Nanobody variants against a YcfA family protein

The target was a YcfA family protein with this sequence: MAKLPNPTGEELIAALQKIGFCVIRQKGSHVRMKHEDNRVVSIPVHAGKTIGKGLLLKILRDTDLSKDELLDILR

The starting binder was this nanobody: QLQLVESGGGLVQAGGSMRLSCAASGSVTYVETGWHRQAPGKQRELVAAINGGSTYYDDSVKGRFTISRDNTKNTVYLQMNSLKVEDTAVYYCARLVIEGGRFITYWGQGTQVTVSS

Computed backbone of the complex, before any changes:
Amino acid sequence: MAKLPNPTGEELIAALQKIGFCVIRQKGSHVRMKHEDNRVVSIPVHAGKTIGKGLLLKILRDTDLSKDELLDILR
Amino acid sequence: QLQLVESGGGLVQAGGSMRLSCAASGSVTYVETGWHRQAPGKQRELVAAINGGSTYYDDSVKGRFTISRDNTKNTVYLQMNSLKVEDTAVYYCARLVIEGGRFITYWGQGTQVTVSS
Repeated sequence: MAKLPNPTGEELIAALQKIGFCVIRQKGSHVRMKHEDNRVVSIPVHAGKTIGKGLLLKILRDTDLSKDELLDILR
Repeated sequence: QLQLVESGGGLVQAGGSMRLSCAASGSVTYVETGWHRQAPGKQRELVAAINGGSTYYDDSVKGRFTISRDNTKNTVYLQMNSLKVEDTAVYYCARLVIEGGRFITYWGQGTQVTVSS
């Protein structure tokens, strides 16, 4: 059974970089990432803080990732 | 403190090639290095980026530019082929670093690339 992970913003950014997302801009605590297929996502980064479940689900939608795919790239 | 030094710029004929270098000094946890350019009267734009898993290219340079890195020299390169007059700009390297859970962007001073017809 797949469960929703609890990554920090830093961990999520590193995971997304593995599958082709690159940082294109940073404004304050938010990092904007873009893939060459034009998917875009914004990730908040706060020291030691994990991404809330609601925002993580939005990020999965914006990146077109399943929970299993996210778990895979977080390893 | 991270310092970035760009080199390799100059004057080149359209259709020609040039390689830019971005050497970093200092020990930092690397996240991403990007090349940006700013043409006169235009906003600075990301041209190419490289991280541990992926590369990114703007559509205007895809197929002509290649970003690469040499970790032994802590240097990132931008190979620019088939140069066009519209590639004329100041090219800046930028390095994104995470320190204490915060992103910090370090910028080089820029190197001029001029493409003549």

The site lay where a target helix, carrying Glu10, Ile13 and Gln17, met a strand running from Cys22 to Gln26. Gly20 and Phe21 sat in the connecting loop, with the target's Val31, Lys34, Glu36, Val45 and Ala47 nearby. Residues are numbered sequentially along each chain, not by an antibody scheme.

All structures and binding changes came from a model's predictions, not from measurement. Each mutant was compared with the template, meaning the best design up to that point. The first template was the starting nanobody, which the model could not place reliably on the target.

The first mutant, N51S/Y56N/I98L/G101E, was less likely to bind, by the model. It altered the binder's CDR2 and CDR3 loops together. Neither it nor the template had a dependable position on the target, so no contacts could explain the drop.

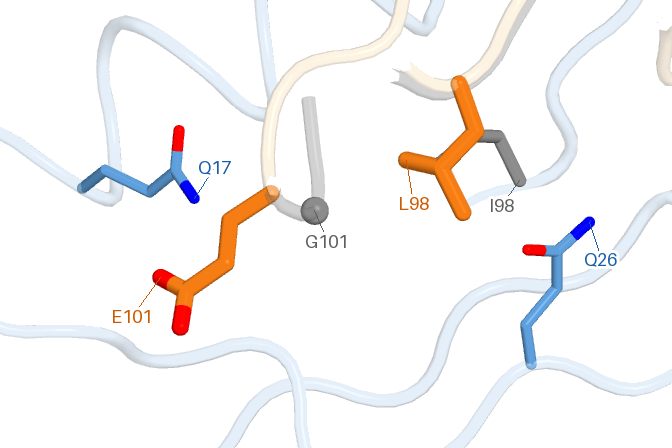
G101E and I98L near target Gln17 and Gln26, with the old binder laid onto the new pose, old side chains gray, new ones orange and target residues blue. Throughout, dashed lines are the polar contacts of just the one model drawn; the text follows the consensus of the predictions, so the two can differ.

V31L/S54P also lowered the predicted chance of binding. It lengthened a hydrophobic side chain in CDR1 and put a rigid proline in CDR2. The placement remained uncertain, and so did the cause.

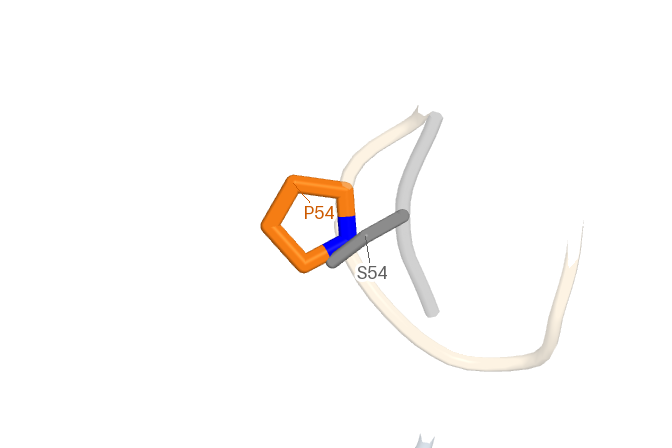
S54P, with the old binder laid onto the new pose.

The model rated T55V less likely to bind as well. This CDR2 mutation traded a hydroxyl for a methyl group while keeping the branched shape, but again there was no trustworthy interface to interpret.

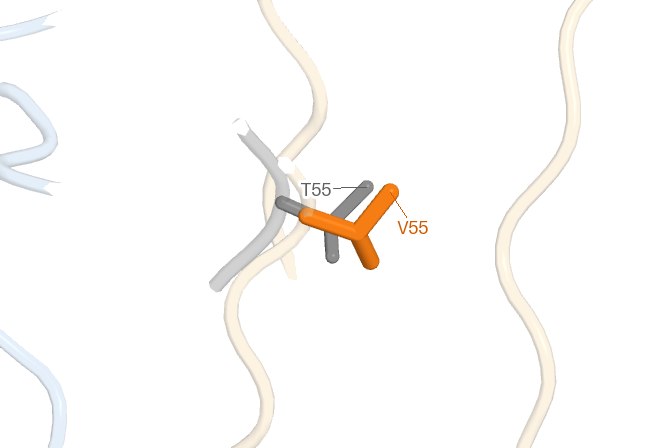
A close-up of T55V.

E32Q/T105W was more likely to bind, by the model, and became the template. Now the nanobody had a defined position. Its Gln32, in CDR1, lay against target Cys22 and Val23 and hydrogen-bonded to the Val23 backbone. Its Trp105, in CDR3, rested on target Val23 and Gln26, with a hydrogen bond to the latter. A neutral amide probably suited the strand better than a charged carboxylate, and tryptophan offered far more surface than threonine, though the two contributions could not be separated.

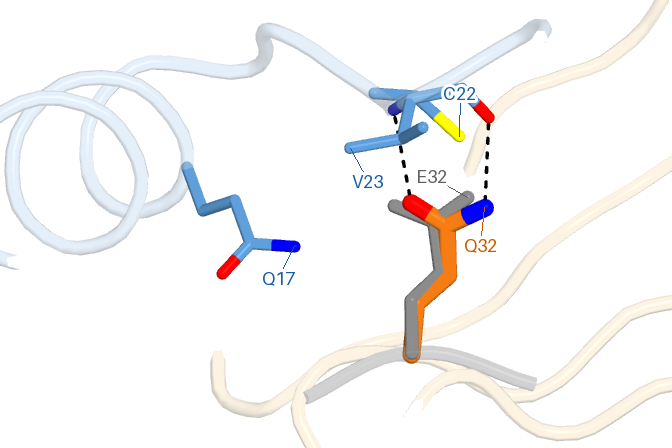
E32Q beside target Gln17, Cys22 and Val23.

N51F made binding far more likely in the model's view, and it was carried forward. The binder's Asn51 had leaned only on target Gln17, whereas Phe51 spread across Gln17, Gly20, Phe21 and Cys22. Around it, binder Val31 and Ser54 lost their hydrogen bonds to target Gln17, while binder Gln32 gained one and moved off target Cys22. Covering the junction of helix and strand with a flat, nonpolar ring apparently outweighed those losses.

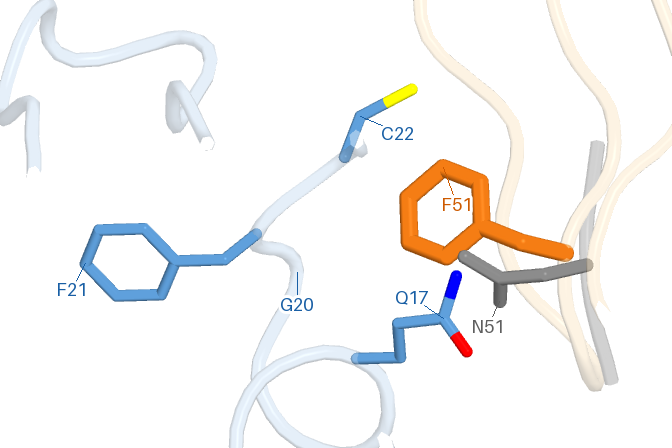
N51F with target Gln17, Gly20, Phe21 and Cys22.

V31I/F51Y/T55F/L96Y came out less likely to bind, by the model. Yet it added hydrogen bonds, from the binder's Ile31 backbone to target Gln17, from Tyr51 to the target's Gly20 backbone, and from Tyr96 to target Gln26. Meanwhile binder Phe55 found no lasting partner, and Trp105 stopped resting on target Gln26. The bulkier Tyr96 may have crowded the tryptophan, but any of the four mutations could have contributed.

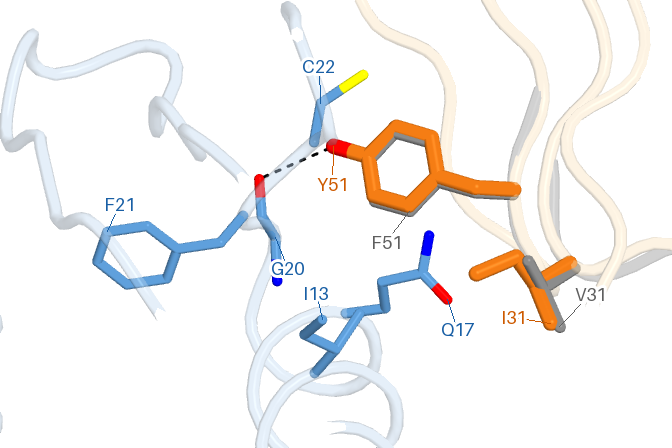
F51Y and V31I with target Ile13, Gln17, Gly20, Phe21 and Cys22.

G100M left the predicted likelihood of binding about the same, and it was not kept. The binder's Gly100 only grazed target Ala47, and methionine did no more, which suggested that this part of CDR3 had little to grip.

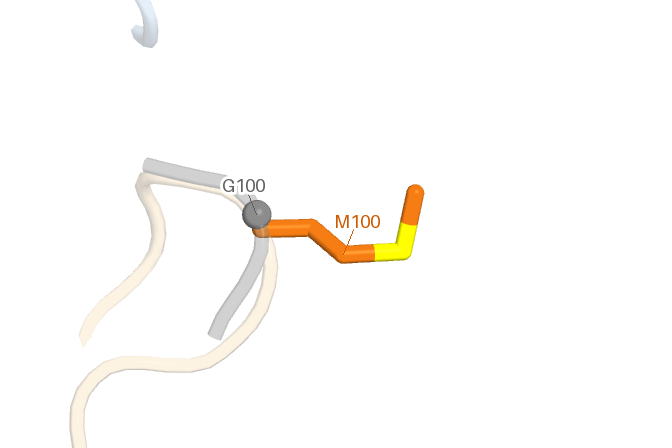
A close-up of G100M.

With Q32W/L96F/G101H/W105Q, the model found binding far less likely and could no longer settle on a placement. In the template, Gln32 had hydrogen-bonded to target Gln17 and the Val23 backbone, while Trp105 had covered target Val23 and Gln26. Putting a bulky ring in place of that amide, and an amide in place of that ring, plausibly removed both footholds, although the other two mutations may have shared the blame.

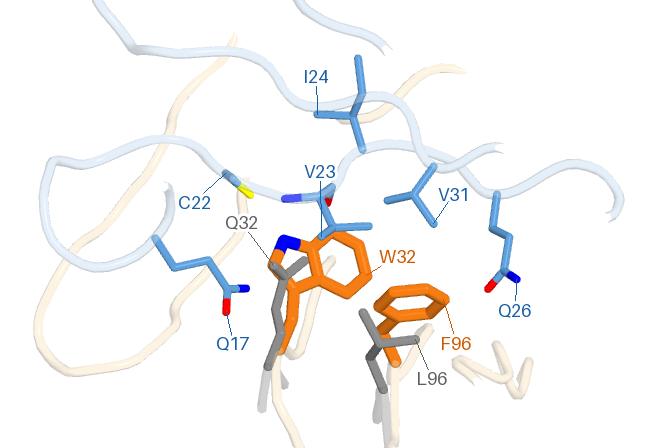
Q32W and L96F with target Gln17, Cys22, Val23, Ile24, Gln26 and Val31.

L96F/I98L/I104T/W105H was also far less likely to bind, by the model. The binder's Phe96 still met target Val23, its Leu98 still met target Glu10, and its Thr104 brushed target Gln26. The conspicuous difference was at His105, which held none of the tryptophan's contacts with Val23 and Gln26. Its smaller, more polar ring was the likeliest cause, though it was not tested alone.

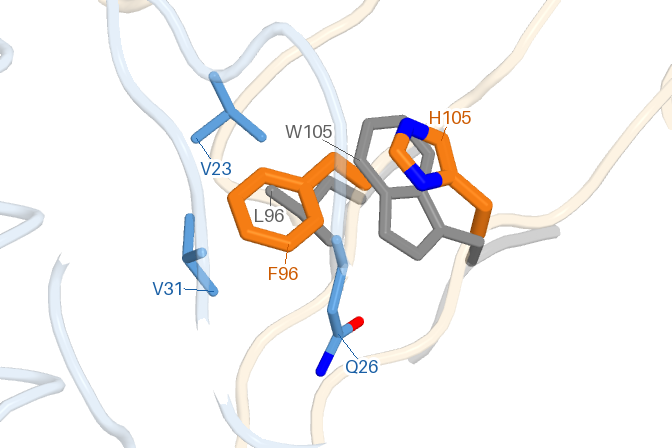
L96F and W105H beside target Val23, Gln26 and Val31.

Y56N/Y57K sharply reduced the modelled chance of binding. The contacts did little to explain this. Binder Asn56 lay against target Cys22 and Glu36 as the tyrosine had, Lys57 kept the backbone hydrogen bond to target Glu36, and binder Val31 even regained its bond to target Gln17. Perhaps asparagine covered the patch less fully, or the tyrosines supported the shape of CDR2.

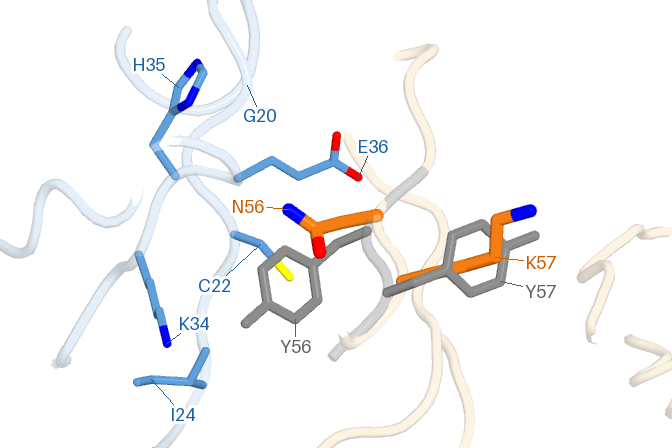
Y56N and Y57K with target Cys22, Ile24, Lys34, His35 and Glu36.

The model judged T33P/S54N/L96I/W105F far less likely to bind. Binder Asn54 hydrogen-bonded to the target backbone at Gln17 and Lys18, and Ile96 stayed on target Val23. Phe105 touched target Val23 and Arg25 but let go of Gln26, having no ring NH to donate, and binder Phe103 shifted from target Glu10 to target Val31. Binder position 33 had no steady contact before or after, but proline there may have strained the backbone beside Gln32.

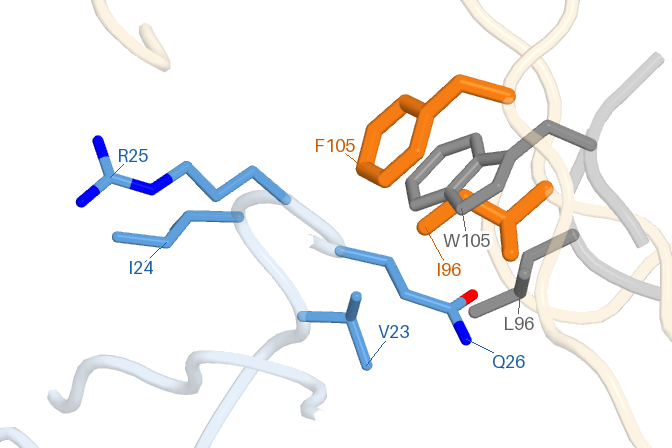
W105F and L96I along target Val23, Ile24, Arg25 and Gln26.

G101P was less likely to bind, according to the model. The binder's Gly101 had skimmed target Glu10, Val45 and Ala47, and proline sat more firmly on Ala47. However, binder Ile98 came away from target Glu10, and Trp105 lost its packing against target Gln26. Stiffening CDR3 seemed to buy a local contact at the expense of others along the loop.

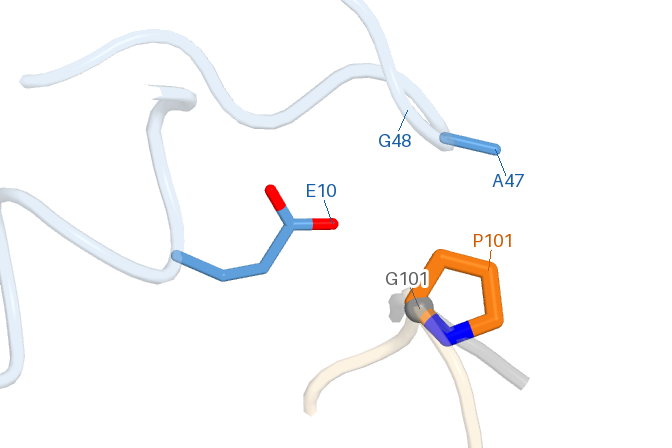
G101P near target Glu10, Ala47 and Gly48.

S54N/L96I/I98V/G100A raised the predicted likelihood of binding, and all four mutations entered the template. Where binder Ser54 had hardly reached target Gln17, Asn54 hydrogen-bonded to its backbone. Ile96, Val98 and Ala100 kept their predecessors' partners. Elsewhere, binder Val31 recovered its backbone bond to target Gln17, Trp105 extended onto target Arg25, and Phe103 left target Val45. No single mutation could take the credit. Because S54N and L96I had also appeared in T33P/S54N/L96I/W105F, that earlier drop probably owed more to T33P, W105F or both.

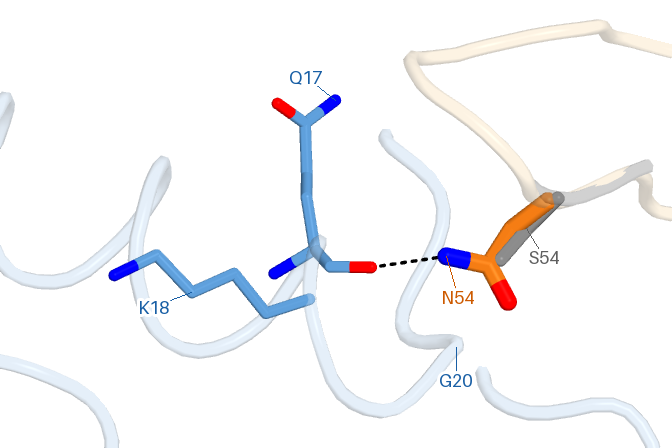
S54N beside target Gln17, Lys18 and Gly20.

F103K made the nanobody far less likely to bind, by the model. Its Phe103 had lain on the hydrophobic target residues Ile13 and Val31. Lysine still touched Ile13 and formed a salt bridge with target Glu10, but it abandoned target Val31, and the binder's own Val31 lost its bond to target Gln17. A charge pair appeared to be poor compensation for taking a ring off a nonpolar patch.

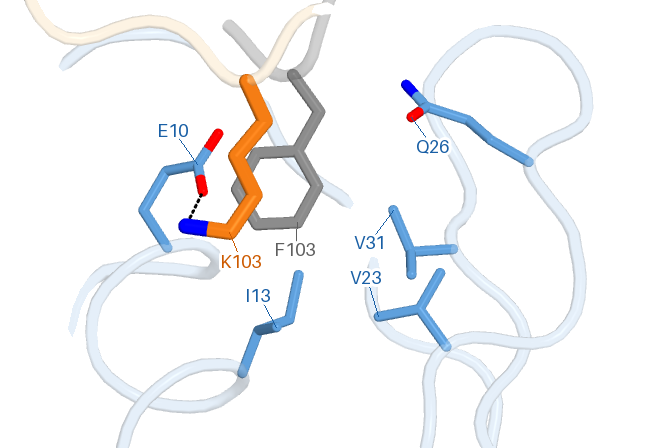
F103K with target Glu10, Ile13, Val23, Gln26 and Val31.

By the model, T55S was about as likely to bind as the template, which stayed in place. Threonine and serine both made only glancing contact with target Glu36, so the extra methyl group seemed to matter little.

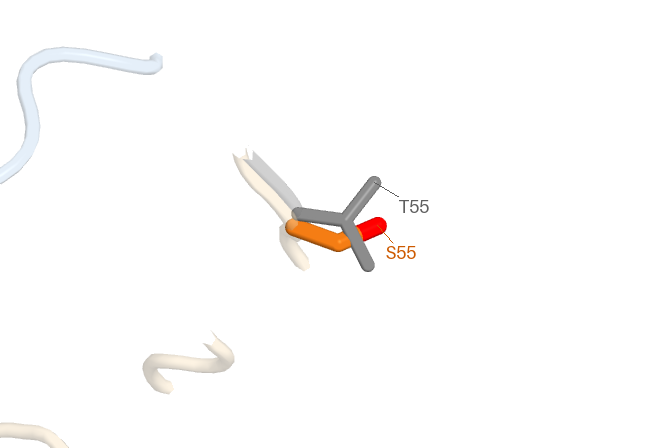
A close-up of T55S.

V98L/W105F was predicted to be less likely to bind. Binder Leu98 met target Glu10 just as valine had. Phe105 held on to target Val23 and Arg25 but lost both the packing and the hydrogen bond at Gln26. Binder Phe103 also picked up target Val45, while binder Val31 lost its bond to target Gln17.

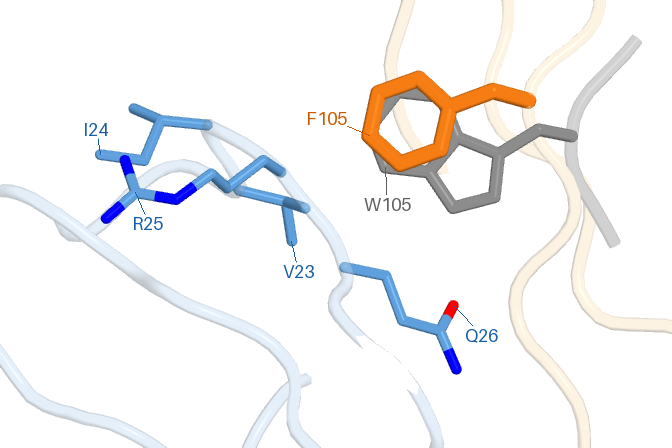
W105F along target Val23, Ile24, Arg25 and Gln26.

V98L alone made no real difference to the modelled chance of binding, and it was not adopted. Either side chain rested against target Glu10. This pointed to W105F as the cause of the preceding drop, probably through the loss of its hold on target Gln26.

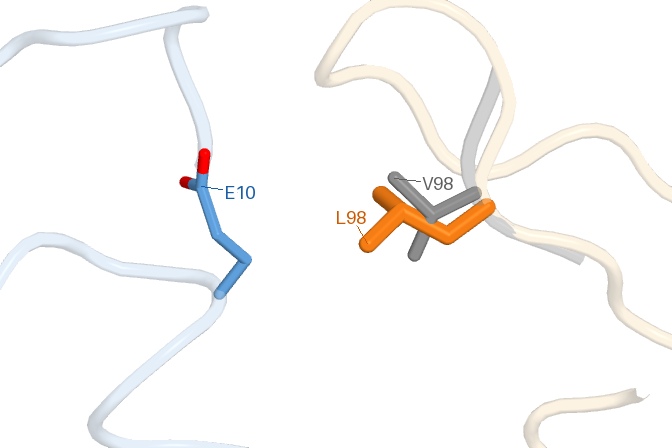
V98L beside target Glu10.

The best design overall therefore carried E32Q/N51F/S54N/L96I/I98V/G100A/T105W. It had a confidently predicted interface and was far more likely to bind than the start, by the model.

Its sequence was: QLQLVESGGGLVQAGGSMRLSCAASGSVTYVQTGWHRQAPGKQRELVAAIFGGNTYYDDSVKGRFTISRDNTKNTVYLQMNSLKVEDTAVYYCARIVVEAGRFIWYWGQGTQVTVSS

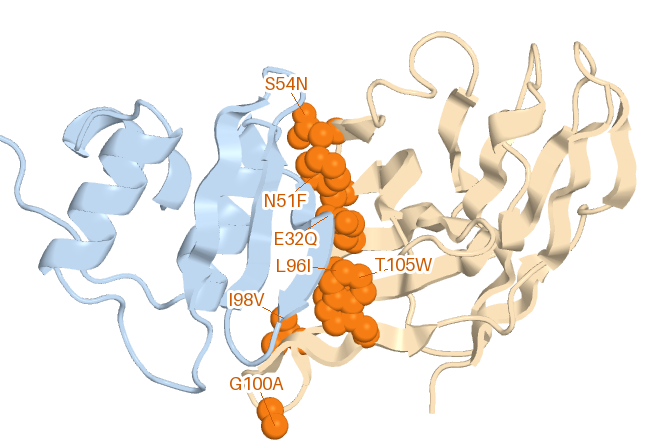
The whole final complex, with the target pale blue, the binder pale orange and the side chains that differ from the start as orange spheres.

So what did this target want from a binder? The predictions favored aromatic side chains spread across the site. Phe51 covered the target from Gln17 to Cys22, Phe103 lay on target Ile13 and Val31, and Trp105 spanned target Val23, Arg25 and Gln26, making a hydrogen bond that phenylalanine could not. Tyr56 rested on target Cys22, Lys34 and Glu36, and it was favored as a pair with Tyr57, whose backbone bonded to Glu36.

Between these rings, the preferred designs had neutral amides that reached the target backbone, Gln32 at Val23 and Asn54 at Gln17, although neither was tested alone. Aliphatic side chains filled in, with Ile96 on target Val23, framework Leu46 on target Ile24, and valine or leucine at 98 against target Glu10. At the rim, binder position 100 tolerated methionine and position 55 tolerated serine.

The predictions argued against smaller or charged replacements for the main aromatics and against proline at 101. Mutants with a ring at 32 or 96, or proline at 33, also fared poorly, though always alongside other mutations. An added hydrogen bond or salt bridge did not rescue mutants in which Phe103 or Trp105 was replaced or lost part of its packing.